# Reading the interface of a minibinder against a DUF4336 protein

The target is a DUF4336 domain-containing protein from Betaproteobacteria, and the sequence here may be just one domain of it. Its site combines a largely hydrophobic helix, loops rich in aromatic residues and a helix bearing positive charges.

Target sequence: MQGSARGWKVFDSQIPILTCEYSFGPGSATALAVGGSGGLVVVSPPCRVSEAVFDDLSSHGAVRALVASNAFHYLGMANWKAHFPDAALFAPAQSIARVEKHSRLSGIRPLAEATAITCPGVDLIDMPHYKTGEALVRIRTDRGIVWYVTDVIMNLPSLPSNPIIRTMFRMSRSAPGLKFNNIAPLFMMADKTAVRRWLADEFRKAPPRWLIAAHGDIVDFSANPNAQALFGV

Starting binder, 84 residues: GLREFRALLASVDDDSPLADFARNIAVTSYLVVEANGIDPDTPAGRQLVLDLAEDGTLAFFQTFHEIDPEDVAHIRRFFDRLRQ

Modelled complex:
Amino acid sequence: MQGSARGWKVFDSQIPILTCEYSFGPGSATALAVGGSGGLVVVSPPCRVSEAVFDDLSSHGAVRALVASNAFHYLGMANWKAHFPDAALFAPAQSIARVEKHSRLSGIRPLAEATAITCPGVDLIDMPHYKTGEALVRIRTDRGIVWYVTDVIMNLPSLPSNPIIRTMFRMSRSAPGLKFNNIAPLFMMADKTAVRRWLADEFRKAPPRWLIAAHGDIVDFSANPNAQALFGV
Amino acid sequence: GLREFRALLASVDDDSPLADFARNIAVTSYLVVEANGIDPDTPAGRQLVLDLAEDGTLAFFQTFHEIDPEDVAHIRRFFDRLRQ
């Protein structure tokens, strides 16, 4: 299966917020680009992309930072750094060692140090209670708050096709639809209950209007308010 | 039995996230093989359990995560050590 990135879709033009669907063999994800101080912050940089994808993003602003969203979404980091050599590199603290090793990069900084490259209202949050790291991106816009999540929550339209994996997803109730990824605790989280309590607390403090999932469809909570029940509200 | 199989999984000195997941897939595979009427504690049954677990581990990571050839080799070595 070829990688297929179709260029950047504009989710919000003011900040901006852009998304890019990309493939990594049989799998796929949605990358995020968001406005920051002096340019764009690219989260989960798409792998297997053509020059046109770099050019399309550059038409929206200079690339200032590249963020691996966790220890397992890193294949695009090296190519994006090579194309944008002045971009600063970030990852969740617990993701850095694995991302540097596999991407053969150095100088990746923890998300806590990213405040110099974000705009007010854009937060790159290192989620607590993980073993391998996970970023939550929270963006305040005039039209509501946007969350970007990688592997903690998925919104898959159907169960996976592999029979062992299909069984795991069905029995753990991790798909279809907007679900916590109940498989992630097996290898990524230090404390599943604490992760979920933290997310519920963050949701109550400042409820998002939208959730952009790396895996699956975007959720508009104003159009589907029942989806908020995932967070205990 | 399953206790002895879990001890086998624990005997491989590998605390990576790949190994953590692989052990869980292996337990799932053991239970699936047993549920389908195949004795997972025979040499042929164990080989089937480990082959299905290896295939499932690779399928999961290649579907939902970005892994490179080094990761694939790591997963295969983990299961090869279990087959020793």

All structures and effects on binding described here came from computation, with no experiment behind them. Each candidate was built on the best design so far and compared with it.

## The binder's 65–68 loop and nearby helices

The first candidate was E66M/D71Y. Binder Glu66, in the loop after helix 3, had hydrogen-bonded to target Tyr22, His73 and the backbone of Tyr74 and Leu75. Asp71, on binder helix 4, had bonded to target Tyr74 and formed a salt bridge with Arg98. With both mutations made, the binder was predicted to bind far worse. It could not be placed reliably on the target, so lost polar pairing is only a plausible explanation.

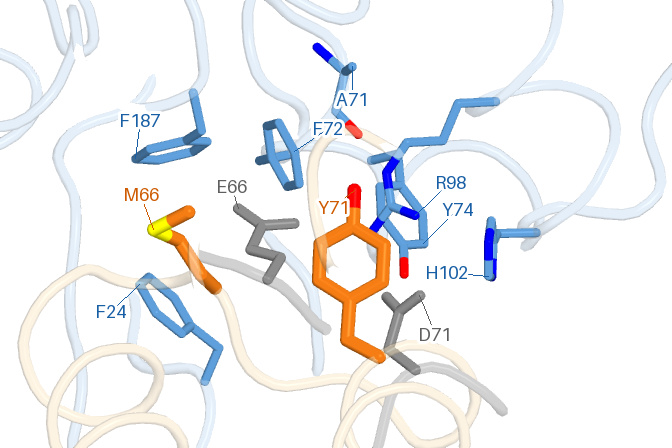
E66M/D71Y laid onto the earlier pose, with old side chains gray, new ones orange and target residues, including Phe72, Tyr74 and Arg98, blue. Each close-up shows one of several predicted models, with close polar atoms joined by dashes; some don't hold up in repeat predictions, and the text doesn't count them.

L18E changed a helix 2 leucine that only grazed target Phe72. The modeled complex suggested essentially unchanged binding, and Leu18 stayed. Glu18 formed a salt bridge with target Arg98, which may have repaid little more than the cost of taking water away from the charges.

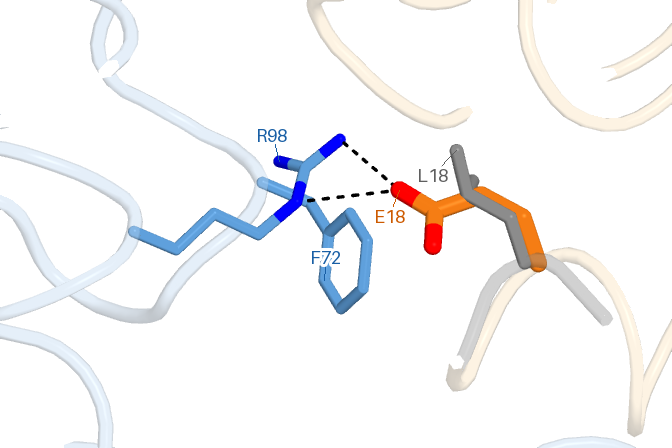
L18E beside target Phe72 and Arg98.

F60L/E66Q altered the loop glutamate along with helix 3's Phe60, which had rested against target Ile165, Phe169, Ile183 and Phe187. This candidate was predicted to bind far less tightly than the starting design. Leu60 no longer reached target Phe187, while Gln66 kept most of the glutamate's bonds but lost the one to target His73. Either the smaller side chain or the missing charge could have been responsible.

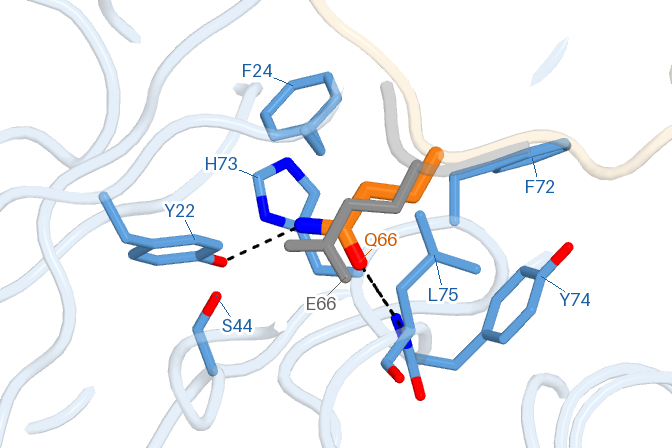
E66Q among target Tyr22, Phe24, His73, Tyr74 and Leu75.

## Around the target's hydrophobic helix

A59S added a hydroxyl to a helix 3 alanine that touched target Asn162. In the model it helped binding, and this became the best design so far. Ser59 still touched Asn162 without a new hydrogen bond, so the local contacts did not explain the gain. Binder Ile25, Thr28 and Ser29 picked up target Ile165, Met168 and Ile164, respectively, perhaps reflecting a better seating of helix 2.

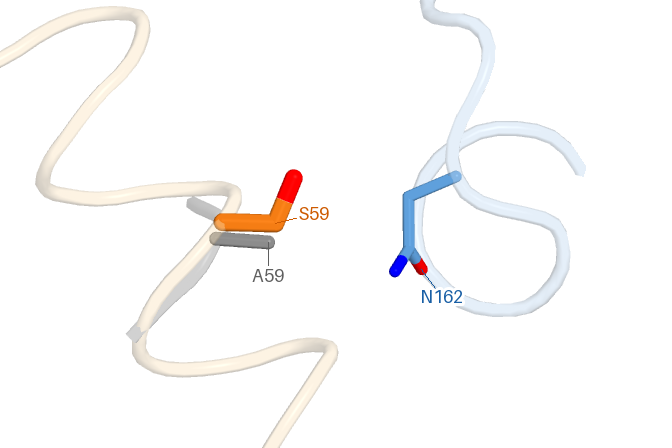
A59S next to target Asn162.

G56W replaced a helix 3 glycine that had only brushed target Asn162 and Ile165. With tryptophan installed, the candidate was expected to be an inferior binder to the A59S design. Trp56 lay against target Ile164, Thr167 and Met168, but binder Ile25 and Thr28 lost contacts on that same helix. The bulky ring probably competed with helix 2 for the surface.

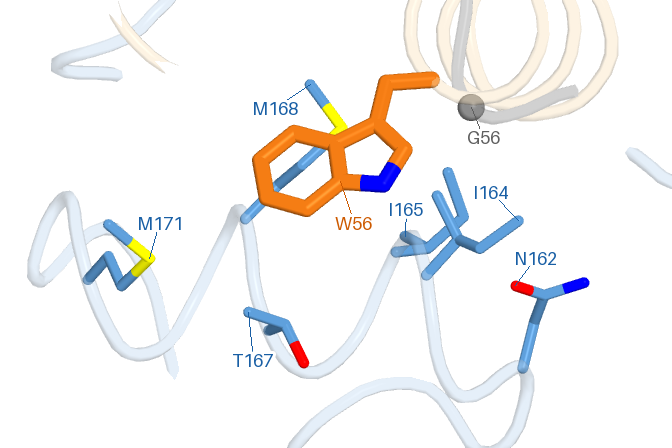
G56W with target Asn162, Ile164, Ile165, Thr167 and Met168.

T28N/E66Y changed binder Thr28, which had met target Ile164, Thr167 and Met168, together with the hydrogen-bonding Glu66. Making this pair gave far worse predicted binding. Asn28 had no lasting contact, and Tyr66 touched only target Leu75. Asparagine likely suited the greasy helix poorly, and tyrosine did not reproduce the glutamate's bonds, but the two effects could not be separated.

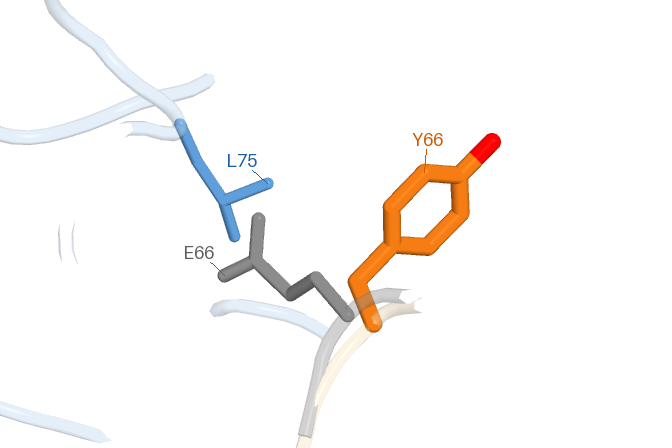
E66Y near target Leu75, with the old binder laid onto the new pose.

## Facing the target's loops

P17D swapped out a helix 2 proline that sat against target Thr132 and Phe187. The modeled complex indicated about the same binding as the best design so far, and Pro17 was retained. Asp17 paired with target Lys131, apparently an even trade of packing for a salt bridge.

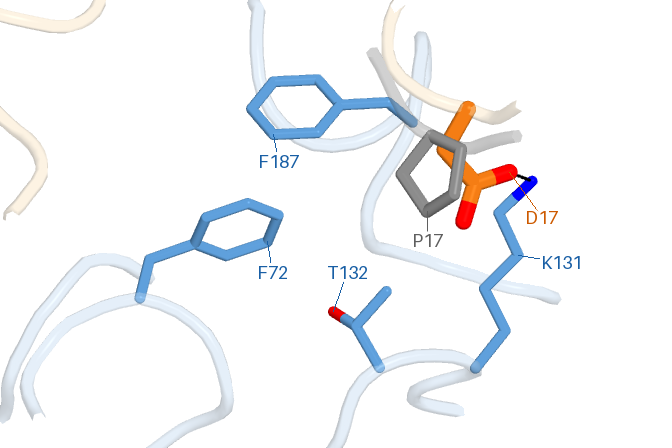
P17D with target Phe72, Lys131, Thr132 and Phe187.

F64P came at the end of helix 3. There the ring of binder Phe64 had nestled among target Met154, Leu156, Pro160, Phe169 and His215, while its backbone bonded to His73 and His215. This candidate was computed to bind far less tightly. Pro64 held no stable contact. Removing the ring presumably emptied a hydrophobic pocket, and proline may also have distorted the backbone.

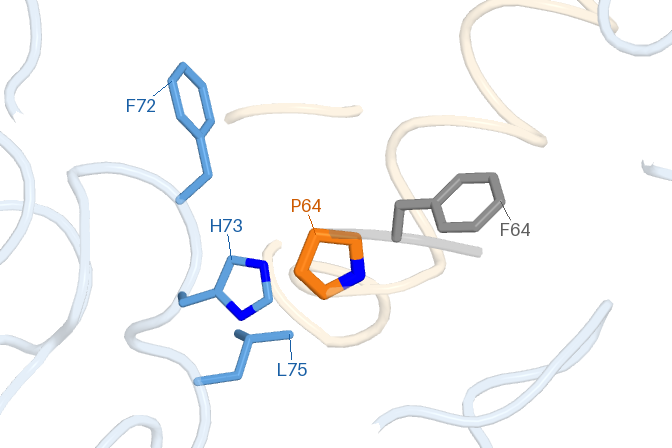
F64P near target Phe72, His73 and Leu75, with the old binder laid onto the new pose.

F60M/E66G put a flexible chain where binder Phe60 had spanned target Ile165, Phe169, Ile183 and Phe187, and removed the Glu66 side chain that bonded to target Tyr22 and His73. The pair seemed to hurt predicted binding badly. Met60 kept only Ile165 and Phe169, and Gly66 scarcely reached target Phe24 and Leu75. Thinner packing and lost hydrogen bonds may both have contributed.

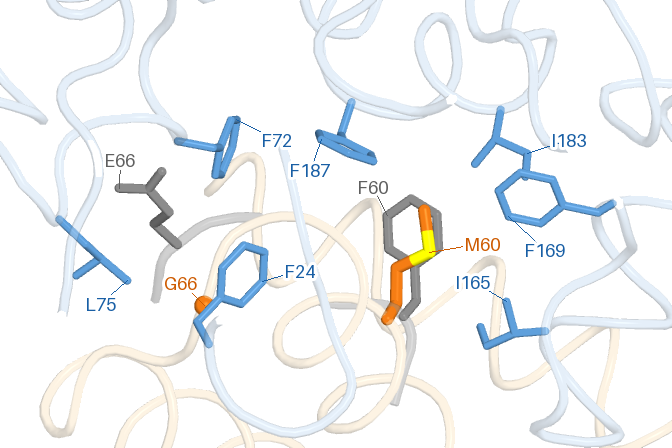
F60M/E66G with target Phe24, Leu75, Ile165, Phe169, Ile183 and Phe187.

F64Q exchanged the ring lying among target Met154, Leu156, Pro160 and Phe169 for an amide. With glutamine in place, the model gave a far inferior binder. Gln64 retained only the contact with Phe169 and the backbone bond to target His215. Since glutamine is comfortable in helices, the missing ring was the simplest explanation for both results at this position.

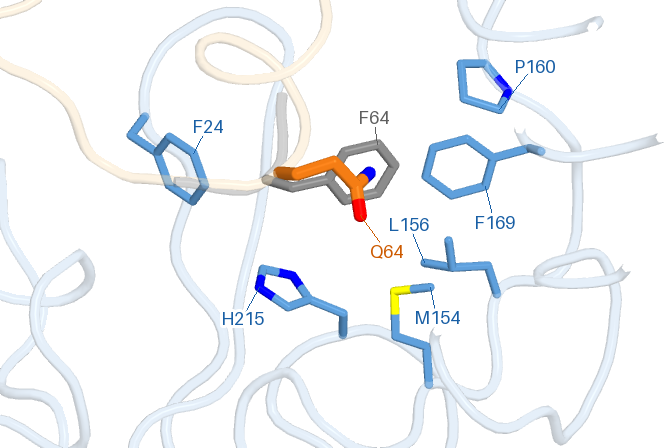
F64Q among target Met154, Leu156, Pro160, Phe169 and His215.

N24K/H65Y involved binder Asn24, which touched target Leu186 from helix 2, and the loop's His65, which lay against target Phe72 and Phe187 and hydrogen-bonded to Asp151. Once these were made, the binder was expected to bind far worse. Lys24 sat near the like-charged target Lys131. Tyr65 reached target Met188 and the backbone of Ala184, but gave up Phe187 and the Asp151 bond. Repulsion, the lost histidine interactions or both could account for the drop.

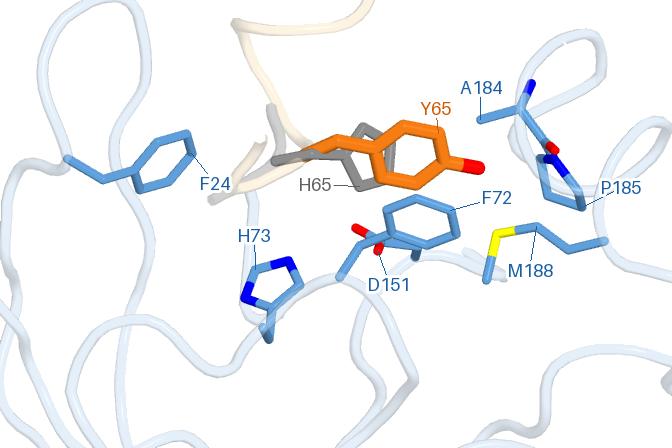
H65Y with target Phe72, Asp151, Ala184 and Met188.

F61L shortened a helix 3 residue that had contacted target Phe72 and Phe187. The modeled complex pointed to looser binding, leaving the A59S design in place. Leu61 made no consistent contact, probably because it lacked the reach and flat face needed to meet those rings.

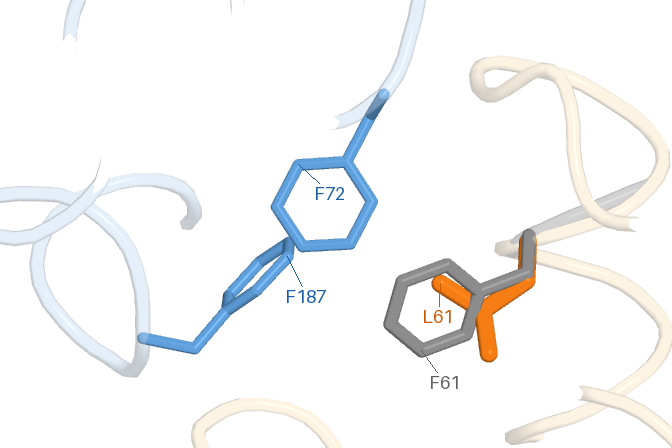
F61L beside target Phe72 and Phe187.

## Along binder helix 2 and across to the loop

D20Y/I25V changed two helix 2 residues. Asp20 had formed a salt bridge with target Lys131 and touched Phe187, while Ile25 had leaned on target Ile165 and Met168. This candidate was predicted to bind more tightly, and both mutations were carried forward with A59S. Tyr20 settled against target Leu186, and Val25 kept the isoleucine's partners. Nonpolar packing may have been worth more than the salt bridge, though neither mutation was tried alone.

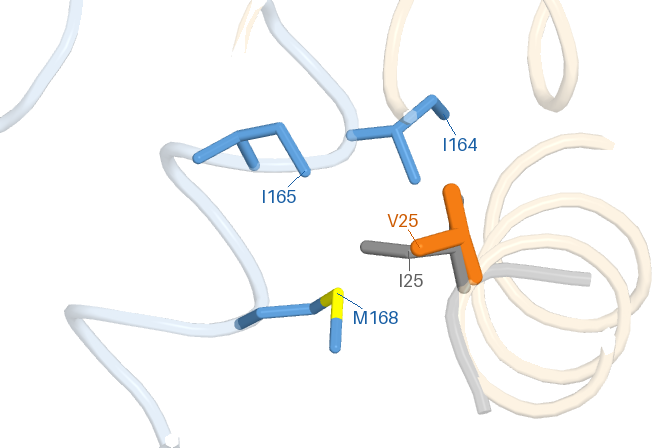
I25V with target Ile164, Ile165 and Met168.

H65N/E66T replaced neighboring loop residues, the histidine bonded to target Asp151 and the glutamate bonded to target Tyr22, His73 and the nearby backbone. The pair appeared to hurt computed binding and was dropped. Asn65 touched target Phe24 and Leu75, Thr66 touched Phe72, and neither made hydrogen bonds to the target. Binder Gln62 also lost its backbone bond to target Gly27, suggesting that the whole segment had shifted.

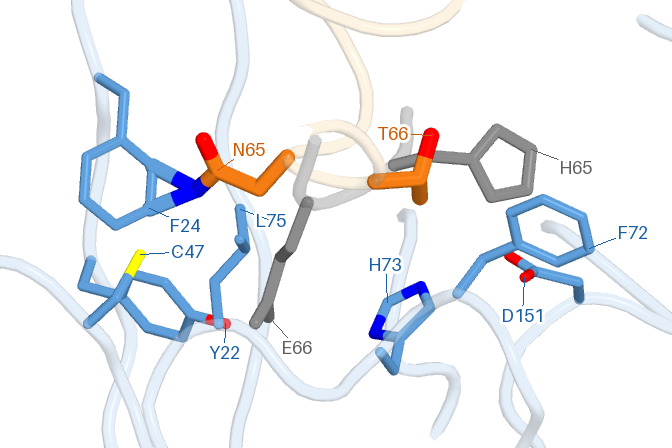
H65N/E66T with target Tyr22, Phe24, Phe72, His73, Leu75 and Asp151.

L18F/L52Y enlarged binder Leu18, at the fringe of target Phe72, and helix 3's Leu52, which touched target Ile164. With both rings installed, the prediction was a roughly equivalent binder, so neither was kept. Tyr52 still met Ile164, and Phe18 now packed against Phe72 while binder Phe61 lost that contact. One ring may simply have taken over from another.

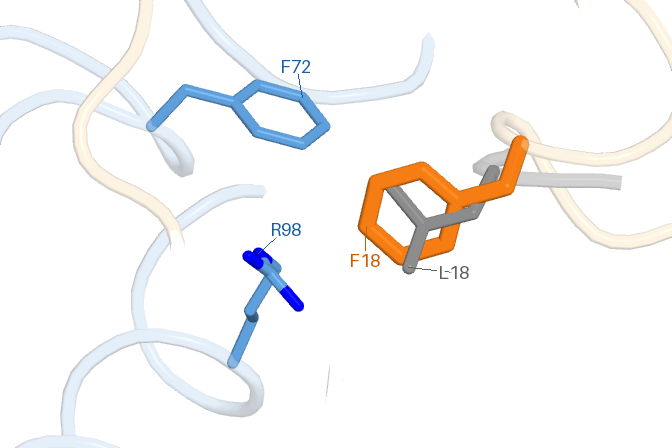
L18F beside target Phe72 and Arg98.

## The whole interface

The best design overall was A59S/D20Y/I25V. It was predicted to bind far better than the start, and its interface was modeled with confidence.

Final sequence: GLREFRALLASVDDDSPLAYFARNVAVTSYLVVEANGIDPDTPAGRQLVLDLAEDGTLSFFQTFHEIDPEDVAHIRRFFDRLRQ

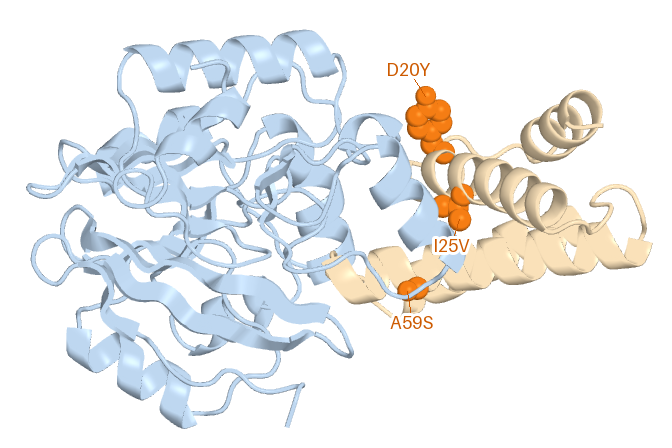
The final complex, with the target pale blue, the binder pale orange and the side chains from A59S/D20Y/I25V as orange spheres.

The predictions favored an aromatic core on binder helix 3: Phe60 reaching from target Ile165 to Phe187, Phe61 against target Phe72 and Phe187, and Phe64 in the pocket by target Met154 and Phe169. Single mutations supported the rings at 61 and 64, whereas Phe60 was only changed alongside Glu66.

In the binder's loop, they favored His65 facing target Asp151 and a glutamate at 66 bonding to target Tyr22, His73 and the adjoining backbone. Every candidate lacking Glu66 fared worse, though each carried a second mutation. Around this core, the preferred binder had Ser59, the Tyr20/Val25 pair and helix 2 lying closely along the target's hydrophobic helix.

New salt bridges from binder positions 17 and 18 brought no predicted advantage, and neither did the paired rings at 18 and 52. The predictions argued against shrinking the core aromatics, disrupting the loop's hydrogen bonds, crowding position 56 with tryptophan and, less certainly, placing a positive charge beside target Lys131.